Client: There's a methionine at the very tip of my target's chain, right in the binding site. The protein is methylthioribulose-1-phosphate dehydratase from Gammaproteobacteria.

Target: MLHVHTVNATVLSRIVKTPELYISGFEMQKSLSGQTTHLDTVCVPVFDNDQDIDALASRIAHYAQEHSLNYGFLLRGHGLTCWGRSVEEARRHLEGLEFLFECEMRLRQLERL

Starting minibinder: RFDDILVTEAEGDSRDSLGPHLYLQDLDVRSVDVDDGTNPILHLRDGRETVLPMEAERTADGDVLLRNRGREFLVTRRSDNHFRVRRVR

The predicted pose of the binder on its target:
């Protein structure tokens, strides 16, 4: 697992009010495992940040039992944790997600204006 | 490229490293003080200290055995901000 505090991940984790962030329509999605076209949907769950780490770990584990946790998750106001079957795969997911987050941020900024 | 990358490698089920990973995130650990059966003290590179809320002991090899919620994890530091985590029980 990799953990980062990028501006895009941190800001998106506060903007998204739903339990999950969905991204589609970007060619770079195909860099992520299991994504084959830009029409597929990338799903990144967003959890509330919690200083009770055991409670947080339990909530994420329960989510993963009921849903696919393919790439990683966001902690609200905190950052991104990326996952993979190897450190190399996790780094590819980190790079791909960070690009998509920047794209999504820029789209949301333009739509707001 | 990315600042503050924490890396945890799991041996076996990668979900077993989630708890240890979440405890170590945001910490730039310089060193760990462990007395057997006590909570470890983490010395951070900025000079602060924090206590992990779990029992720990140092192995003969210098690794740290953590006990959390009935599970035991062997934590090996590979480099700065890179840990290998193996569930041993």
């Amino acid at each position: 697992m990799l953990h980062v505090h990028t501006v895009n991940a941190t800001v998106l984790s506060r903007i998204v009010k739903t339990p999950e962030l969905y991204i589609s329509g970007f060619e770079m999605q195909k860099s992520l495992s299991g994504q084959t076209t830009h029409l597929d949907t990338v799903c990144v769950p967003v959890f509330d940040n919690d200083q009770d780490i055991d409670a947080l770990a339990s909530r994420i584990a329960h989510y993963a039992q009921e849903h696919s946790l393919n790439y990683g998750f966001l902690l609200r106001g905190h950052g991104l944790t990326c996952w993979g079957r190897s450190v190399e795969e996790a780094r590819r997911h980190l790079e791909g997600l960070e690009f998509l987050f920047e794209c999504e941020m820029r789209l949301r900024q333009l739509e707001r204006l | 490229r990315f600042d503050d990358i924490l890396v945890t490698e799991a041996e076996g089920d990668s979900r077993d490293s989630l708890g240890p990973h979440l405890y170590l995130q945001d910490l730039d650990v310089r060193s760990v003080d462990v007395d057997d059966g006590t909570n470890p003290i983490l010395h951070l590179r900025d000079g602060r200290e924090t206590v992990l809320p779990m029992e720990a002991e140092r192995t003969a090899d210098g690794d740290v055995l953590l006990r959390n919620r009935g599970r035991e994890f062997l934590v090996t530091r590979r480099s700065d901000n890179h840990f290998r985590v193996r569930r041993v029980r």

Consultant: That methionine begins a strand, which the binder contacts along with nearby helices. Every structure and binding effect here is computed; none is measured.

Client: Is binding lost with I5V and Y23W in the binder?

Consultant: Yes, predicted binding declines. Binder Ile5 rests on target Leu2 and Val4, while binder Tyr23 meets target Ile53 and hydrogen-bonds to Asp54. Valine has less reach and tryptophan lacks the hydroxyl, but with no reliable pose, either explanation is tentative.

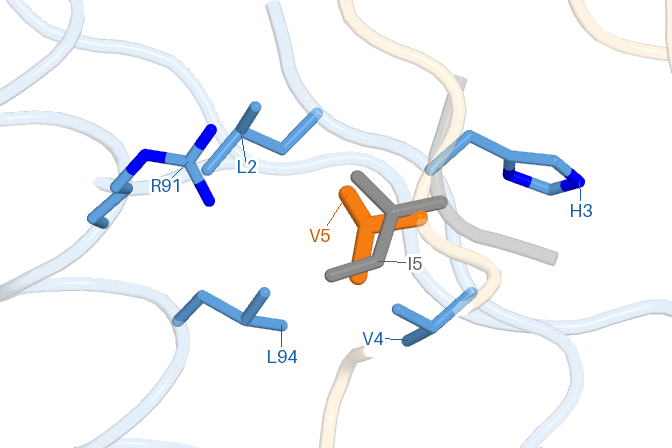
I5V near target Leu2 and Val4, with the old side chain gray, the new one orange and target residues blue. In every panel, a dashed line is a polar contact in that particular model; the text counts only contacts that most of the models share.

Client: Do Q25D and R69H weaken binding?

Consultant: Yes, they are predicted to. Binder Gln25 lies against target His3, and binder Arg69 forms a salt bridge with target Asp54. This candidate's placement is uncertain, though a mostly neutral histidine would probably give up that bridge.

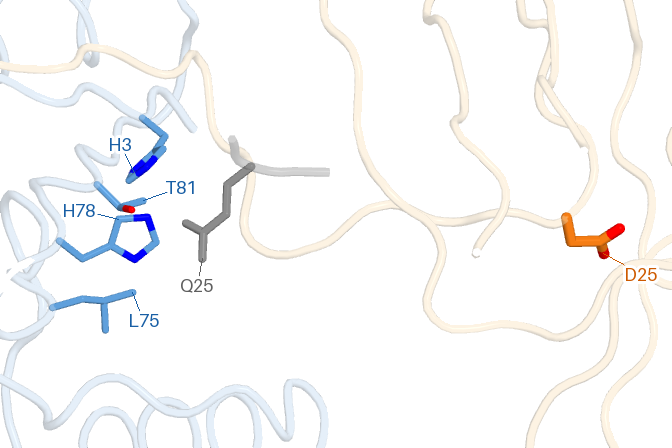
Q25D overlaid on the earlier pose, near target His3 and His78.

Client: I'm thinking about S17R with Q25T. Worth it?

Consultant: Probably not; binding is predicted to fall. Binder Ser17 only grazes target Met1, and threonine may not reach target His3 as glutamine does. No dependable pose settles it.

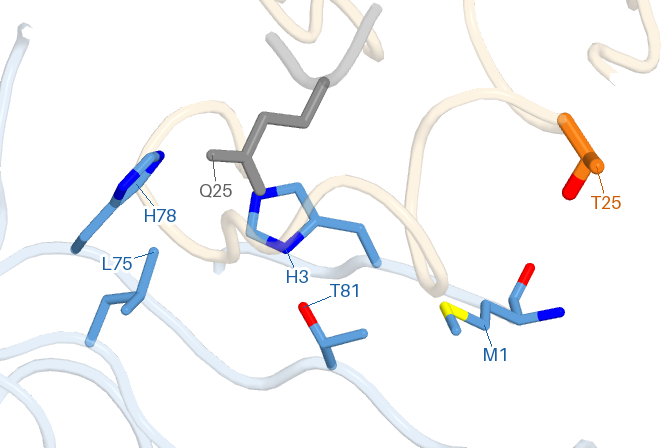
Q25T overlaid on the earlier pose, near target Met1 and His3.

Client: Do G19Y and D26I impair binding?

Consultant: No, they greatly improve predicted binding, and this candidate becomes the incumbent. Where glycine offered little, binder Tyr19 covers target Asp54 and Ala57 and hydrogen-bonds to Ser58. Binder position 26 trades hydrogen bonds with target His3, His5 and His78 for packing against Ile53 and His78. Binder Gln25 also gains a hydrogen bond to the target's Met1 backbone. More buried nonpolar surface plausibly helps, though neither swap can claim the credit alone.

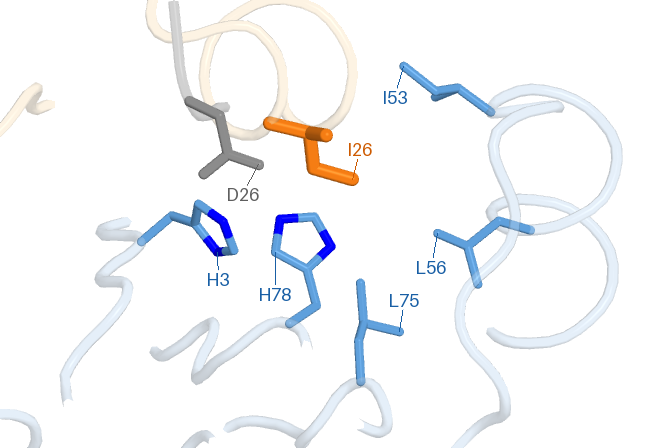
D26I near target Ile53 and His78, with the old binder overlaid on the new pose.

Client: Were the binder to carry R1Y and L18E, how would it fare?

Consultant: Likely far worse than the incumbent. Binder Arg1 only brushes target Glu98, while binder Leu18 sits against target Ala57, Ile60 and Ala61. No convincing pose emerges, but a charge on that nonpolar patch would presumably be costly.

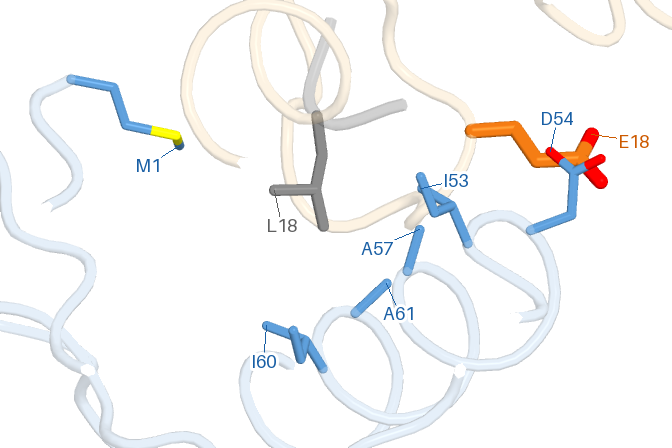
L18E overlaid on the earlier pose, near target Ala57, Ile60 and Ala61.

Client: Is binding lost with L18F and L27F?

Consultant: Yes, modelled binding declines. Binder Phe18 keeps target Ile60 and Ala61 but exchanges Ala57 for Met1, and binder Phe27 meets target Ile53 as leucine did. Farther off, binder Phe2 loses target Val4 and Thr6, so the bulkier rings may shift the fit.

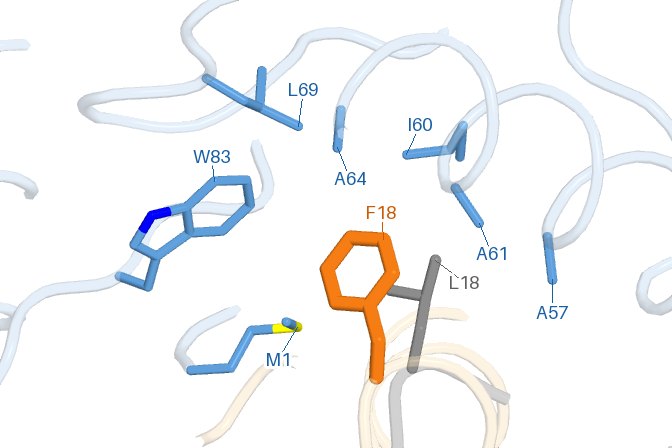
L18F near target Met1, Ile60 and Ala61.

Client: Do E9F and R69E weaken binding?

Consultant: Yes, severely, according to the prediction. Binder Glu9 has no stable partner in the incumbent, whereas binder Arg69 touches target Asp54 and hydrogen-bonds to Ser58. Glutamate could repel that aspartate, although the new pose is unresolved.

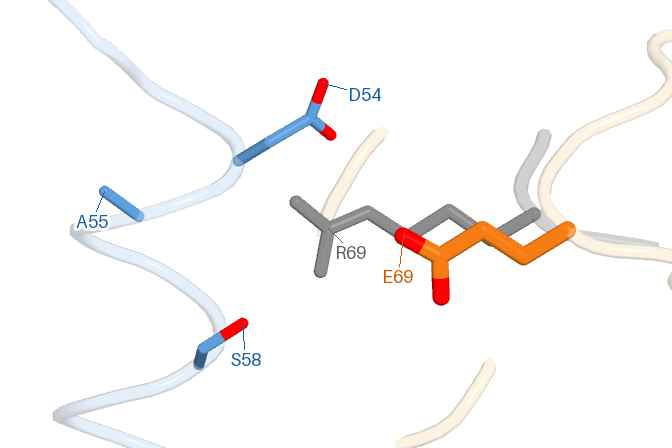
R69E overlaid on the earlier pose, near target Asp54 and Ser58.

Client: Are Q25W and I26S worth trying?

Consultant: Probably not; binding is predicted to fall steeply. Binder Gln25 hydrogen-bonds to the backbone of target Met1 and His3, and binder Ile26 leans on target Ile53 and His78. The new contacts are unclear, but these swaps remove both the amide and the nonpolar side chain responsible.

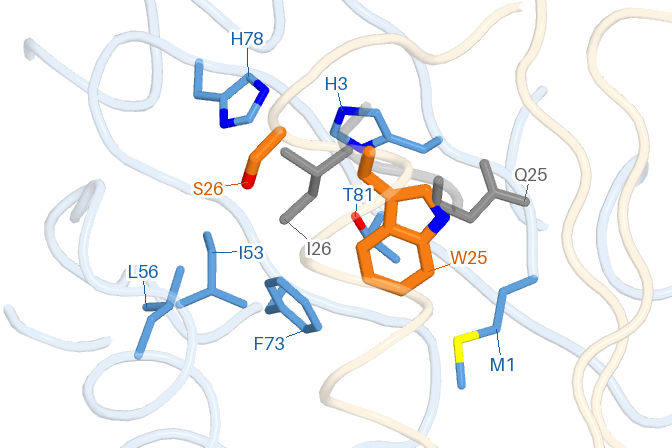
Q25W and I26S near target Met1, His3, Ile53 and His78.

Client: Do L18Y and L27F impair binding?

Consultant: Yes, predicted binding is badly impaired. The binder's leucines cover target Ala57, Ile60, Ala61 and Ile53; their replacements cannot be placed reliably. This differs from the L18F and L27F candidate only by a hydroxyl, which that nonpolar patch seems to tolerate poorly.

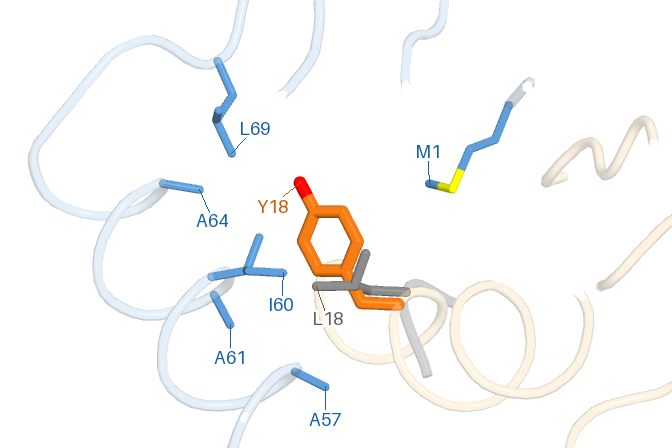
L18Y near target Ala57, Ile60 and Ala61.

Client: How would a binder carrying L18F and Q25W fare?

Consultant: Likely far worse than the incumbent. There is no trustworthy pose, but large rings might crowd the leucine's place by target Ile60 and sacrifice glutamine's bonds to the target strand.

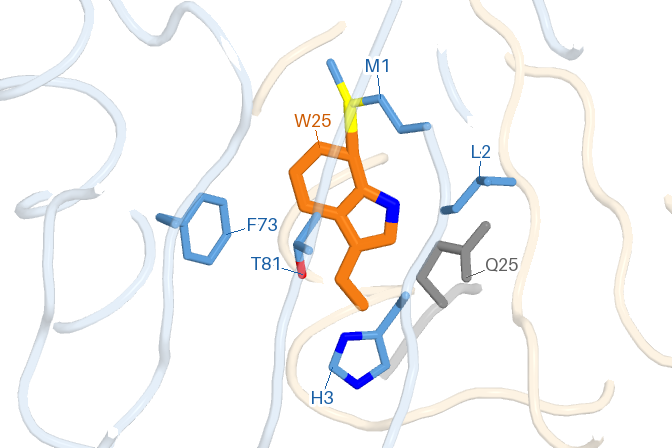
Q25W near target Met1, Leu2 and His3.

Client: Is binding lost with R1N and L6Q?

Consultant: Yes, predicted binding declines sharply. Binder Arg1 only skims target Glu98, as binder Leu6 does target Met1 and Leu2. The candidate has no clear pose, and such light contacts don't explain the drop.

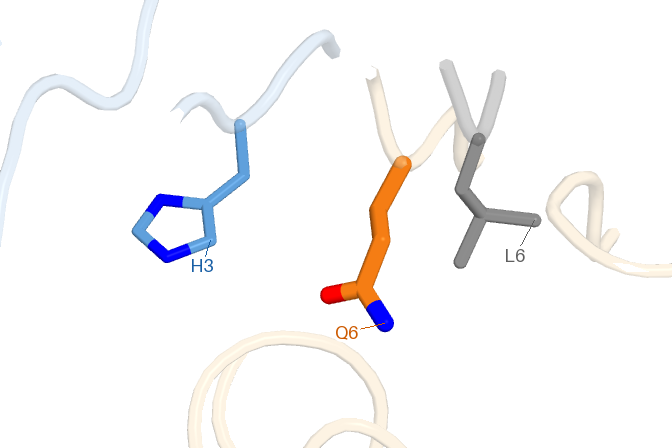
L6Q near target His3.

Client: Do Y19R and T50R weaken binding?

Consultant: No, they are predicted to strengthen it, and both carry forward. Binder Arg19 keeps tyrosine's packing on target Asp54 and Ala57, with a salt bridge to Asp54 in place of the Ser58 hydrogen bond. Binder Asn68 and Arg69 lose contacts with that aspartate. Binder position 50 makes no lasting contact either way, so the new charge pair is the likelier cause, though it isn't isolated.

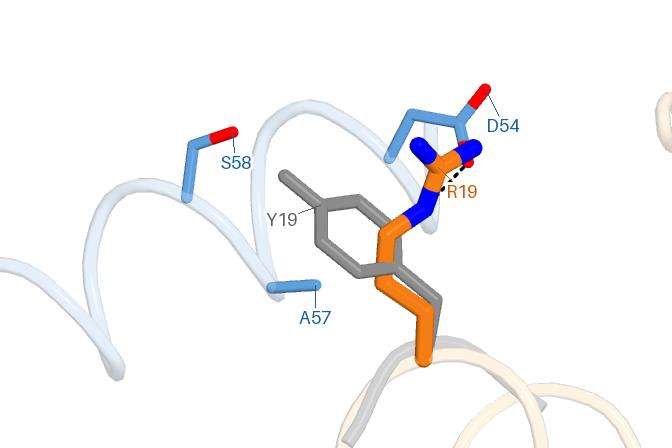
Y19R near target Asp54, Ala57 and Ser58.

Client: I'm considering S14K with Y23S. Worth it?

Consultant: Probably not; a large fall in binding is expected. Binder Lys14 reaches target Trp83, which serine hardly touched. However, binder Ser23 loses tyrosine's hold on target Asp54 and scarcely meets Ile53, probably leaving that surface uncovered.

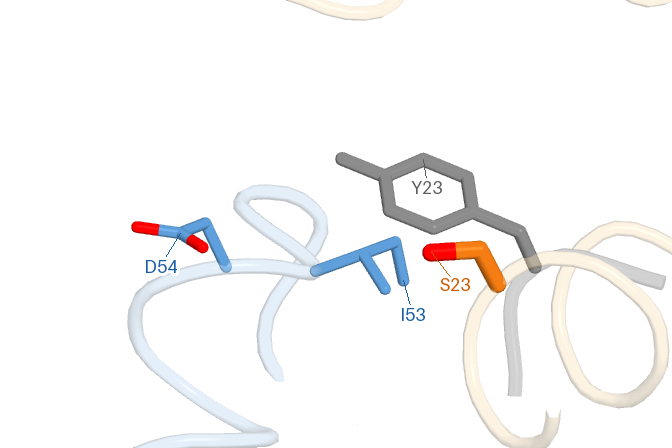
Y23S near target Ile53 and Asp54.

Client: Do F2W and L6I impair binding?

Consultant: Yes, computed binding suffers greatly. Binder Trp2 retains target Leu94, Glu95 and Glu98 but loses phenylalanine's contacts with Val4, Thr6 and Arg91. Binder Ile6 gains a backbone hydrogen bond with target His3, yet binder Ile5 and Val7 lose packing. The larger ring may fit poorly between the target's strand and helix.

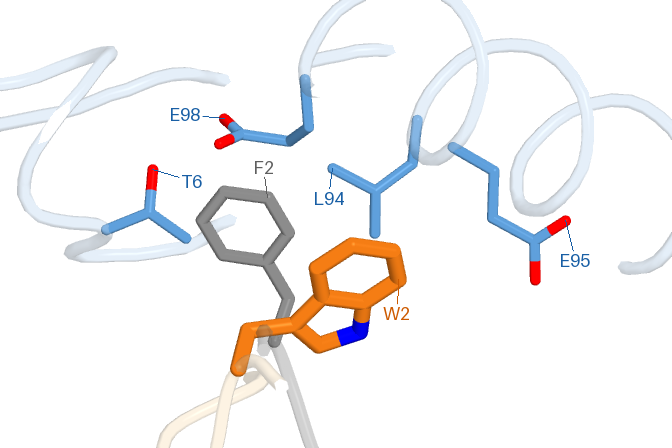
F2W near target Leu94, Glu95 and Glu98, with the old binder overlaid on the new pose.

Client: Were the binder to carry S14P and I26L, how would it compare?

Consultant: Likely better, making it the new incumbent. Binder Pro14 settles against target Trp83, and binder Leu26 reaches target His3 and Leu75 as well as Ile53. Binder Arg69 regains its bridge to target Asp54, while binder Tyr23 lets go of that residue. Proline may stiffen its loop, and leucine's branching may suit the pocket better.

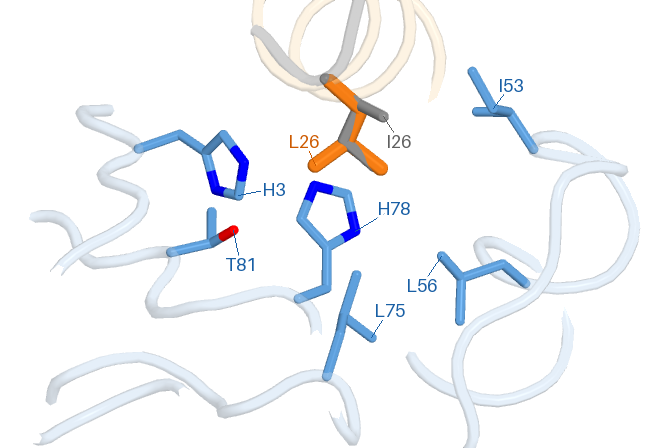
I26L near target His3, Ile53 and Leu75.

Client: Is binding lost with R15L and R69N?

Consultant: Yes, predicted binding drops heavily. Binder Leu15 still touches target Trp83 but lacks arginine's hydrogen bond to the target's Leu69 backbone. Binder Asn69 loses the bridge to target Asp54. Both loop positions may benefit from arginine's long, polar reach.

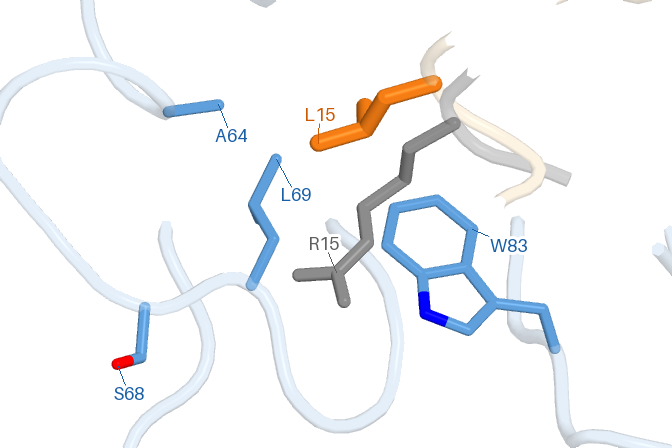
R15L near target Leu69 and Trp83.

Client: Do V7I and Q25I weaken binding?

Consultant: Yes, in the model they do. Binder Ile7 meets target Leu2 and Val87 just as valine did. Binder Ile25 preserves packing along target Met1, Leu2 and His3 but cannot make glutamine's hydrogen bonds, suggesting that packing alone is a poor substitute.

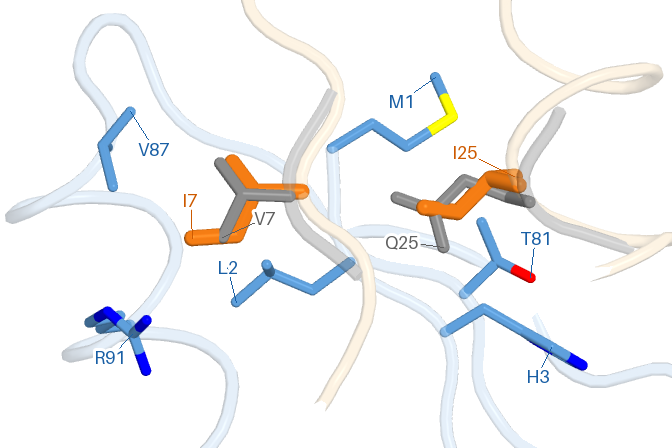
Q25I and V7I near target Met1, Leu2, His3 and Val87.

Client: Which design comes out best overall?

Consultant: The one carrying S14P, G19R, D26L and T50R, predicted to bind far better than the start: RFDDILVTEAEGDPRDSLRPHLYLQLLDVRSVDVDDGTNPILHLRDGRERVLPMEAERTADGDVLLRNRGREFLVTRRSDNHFRVRRVR

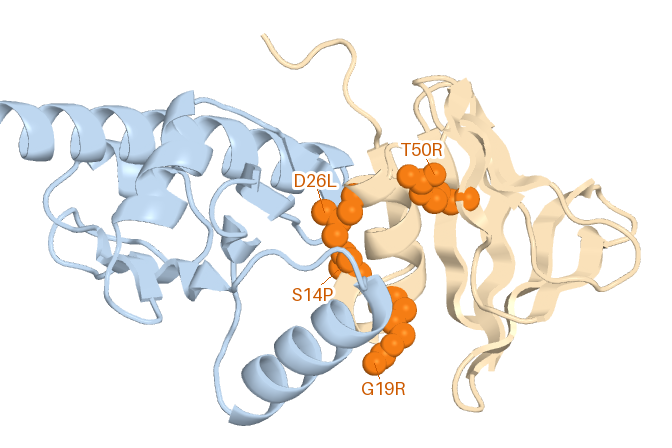
The final complex, with the target pale blue, the binder pale orange and side chains that differ from the start as orange spheres.

Client: So what does this target want from a binder?

Consultant: The predictions favor well-fitted nonpolar side chains: binder Phe2 between target Val4 and Leu94, binder Ile5 and Val7 over target Leu2, and binder Pro14 on target Trp83. On the binder's helix, Leu18, Leu22, Tyr23, Leu26 and Leu27 cover the target surface around Ile53, Ala57, Ile60 and Leu75.

They also favor specific polar partners: binder Thr8 and Gln25 for the backbone of the target's first strand, binder Arg15 for the target's Leu69 backbone, binder Arg19 and Arg69 for target Asp54, and binder Arg1 for target Glu98.

Because the swaps come in pairs, single-position lessons are inferences. Still, the predictions argue against extra bulk at binder positions 2 and 18, polar groups at 18 and 26, a small residue at 23, and giving up the glutamine at 25 or the positive charge at 69.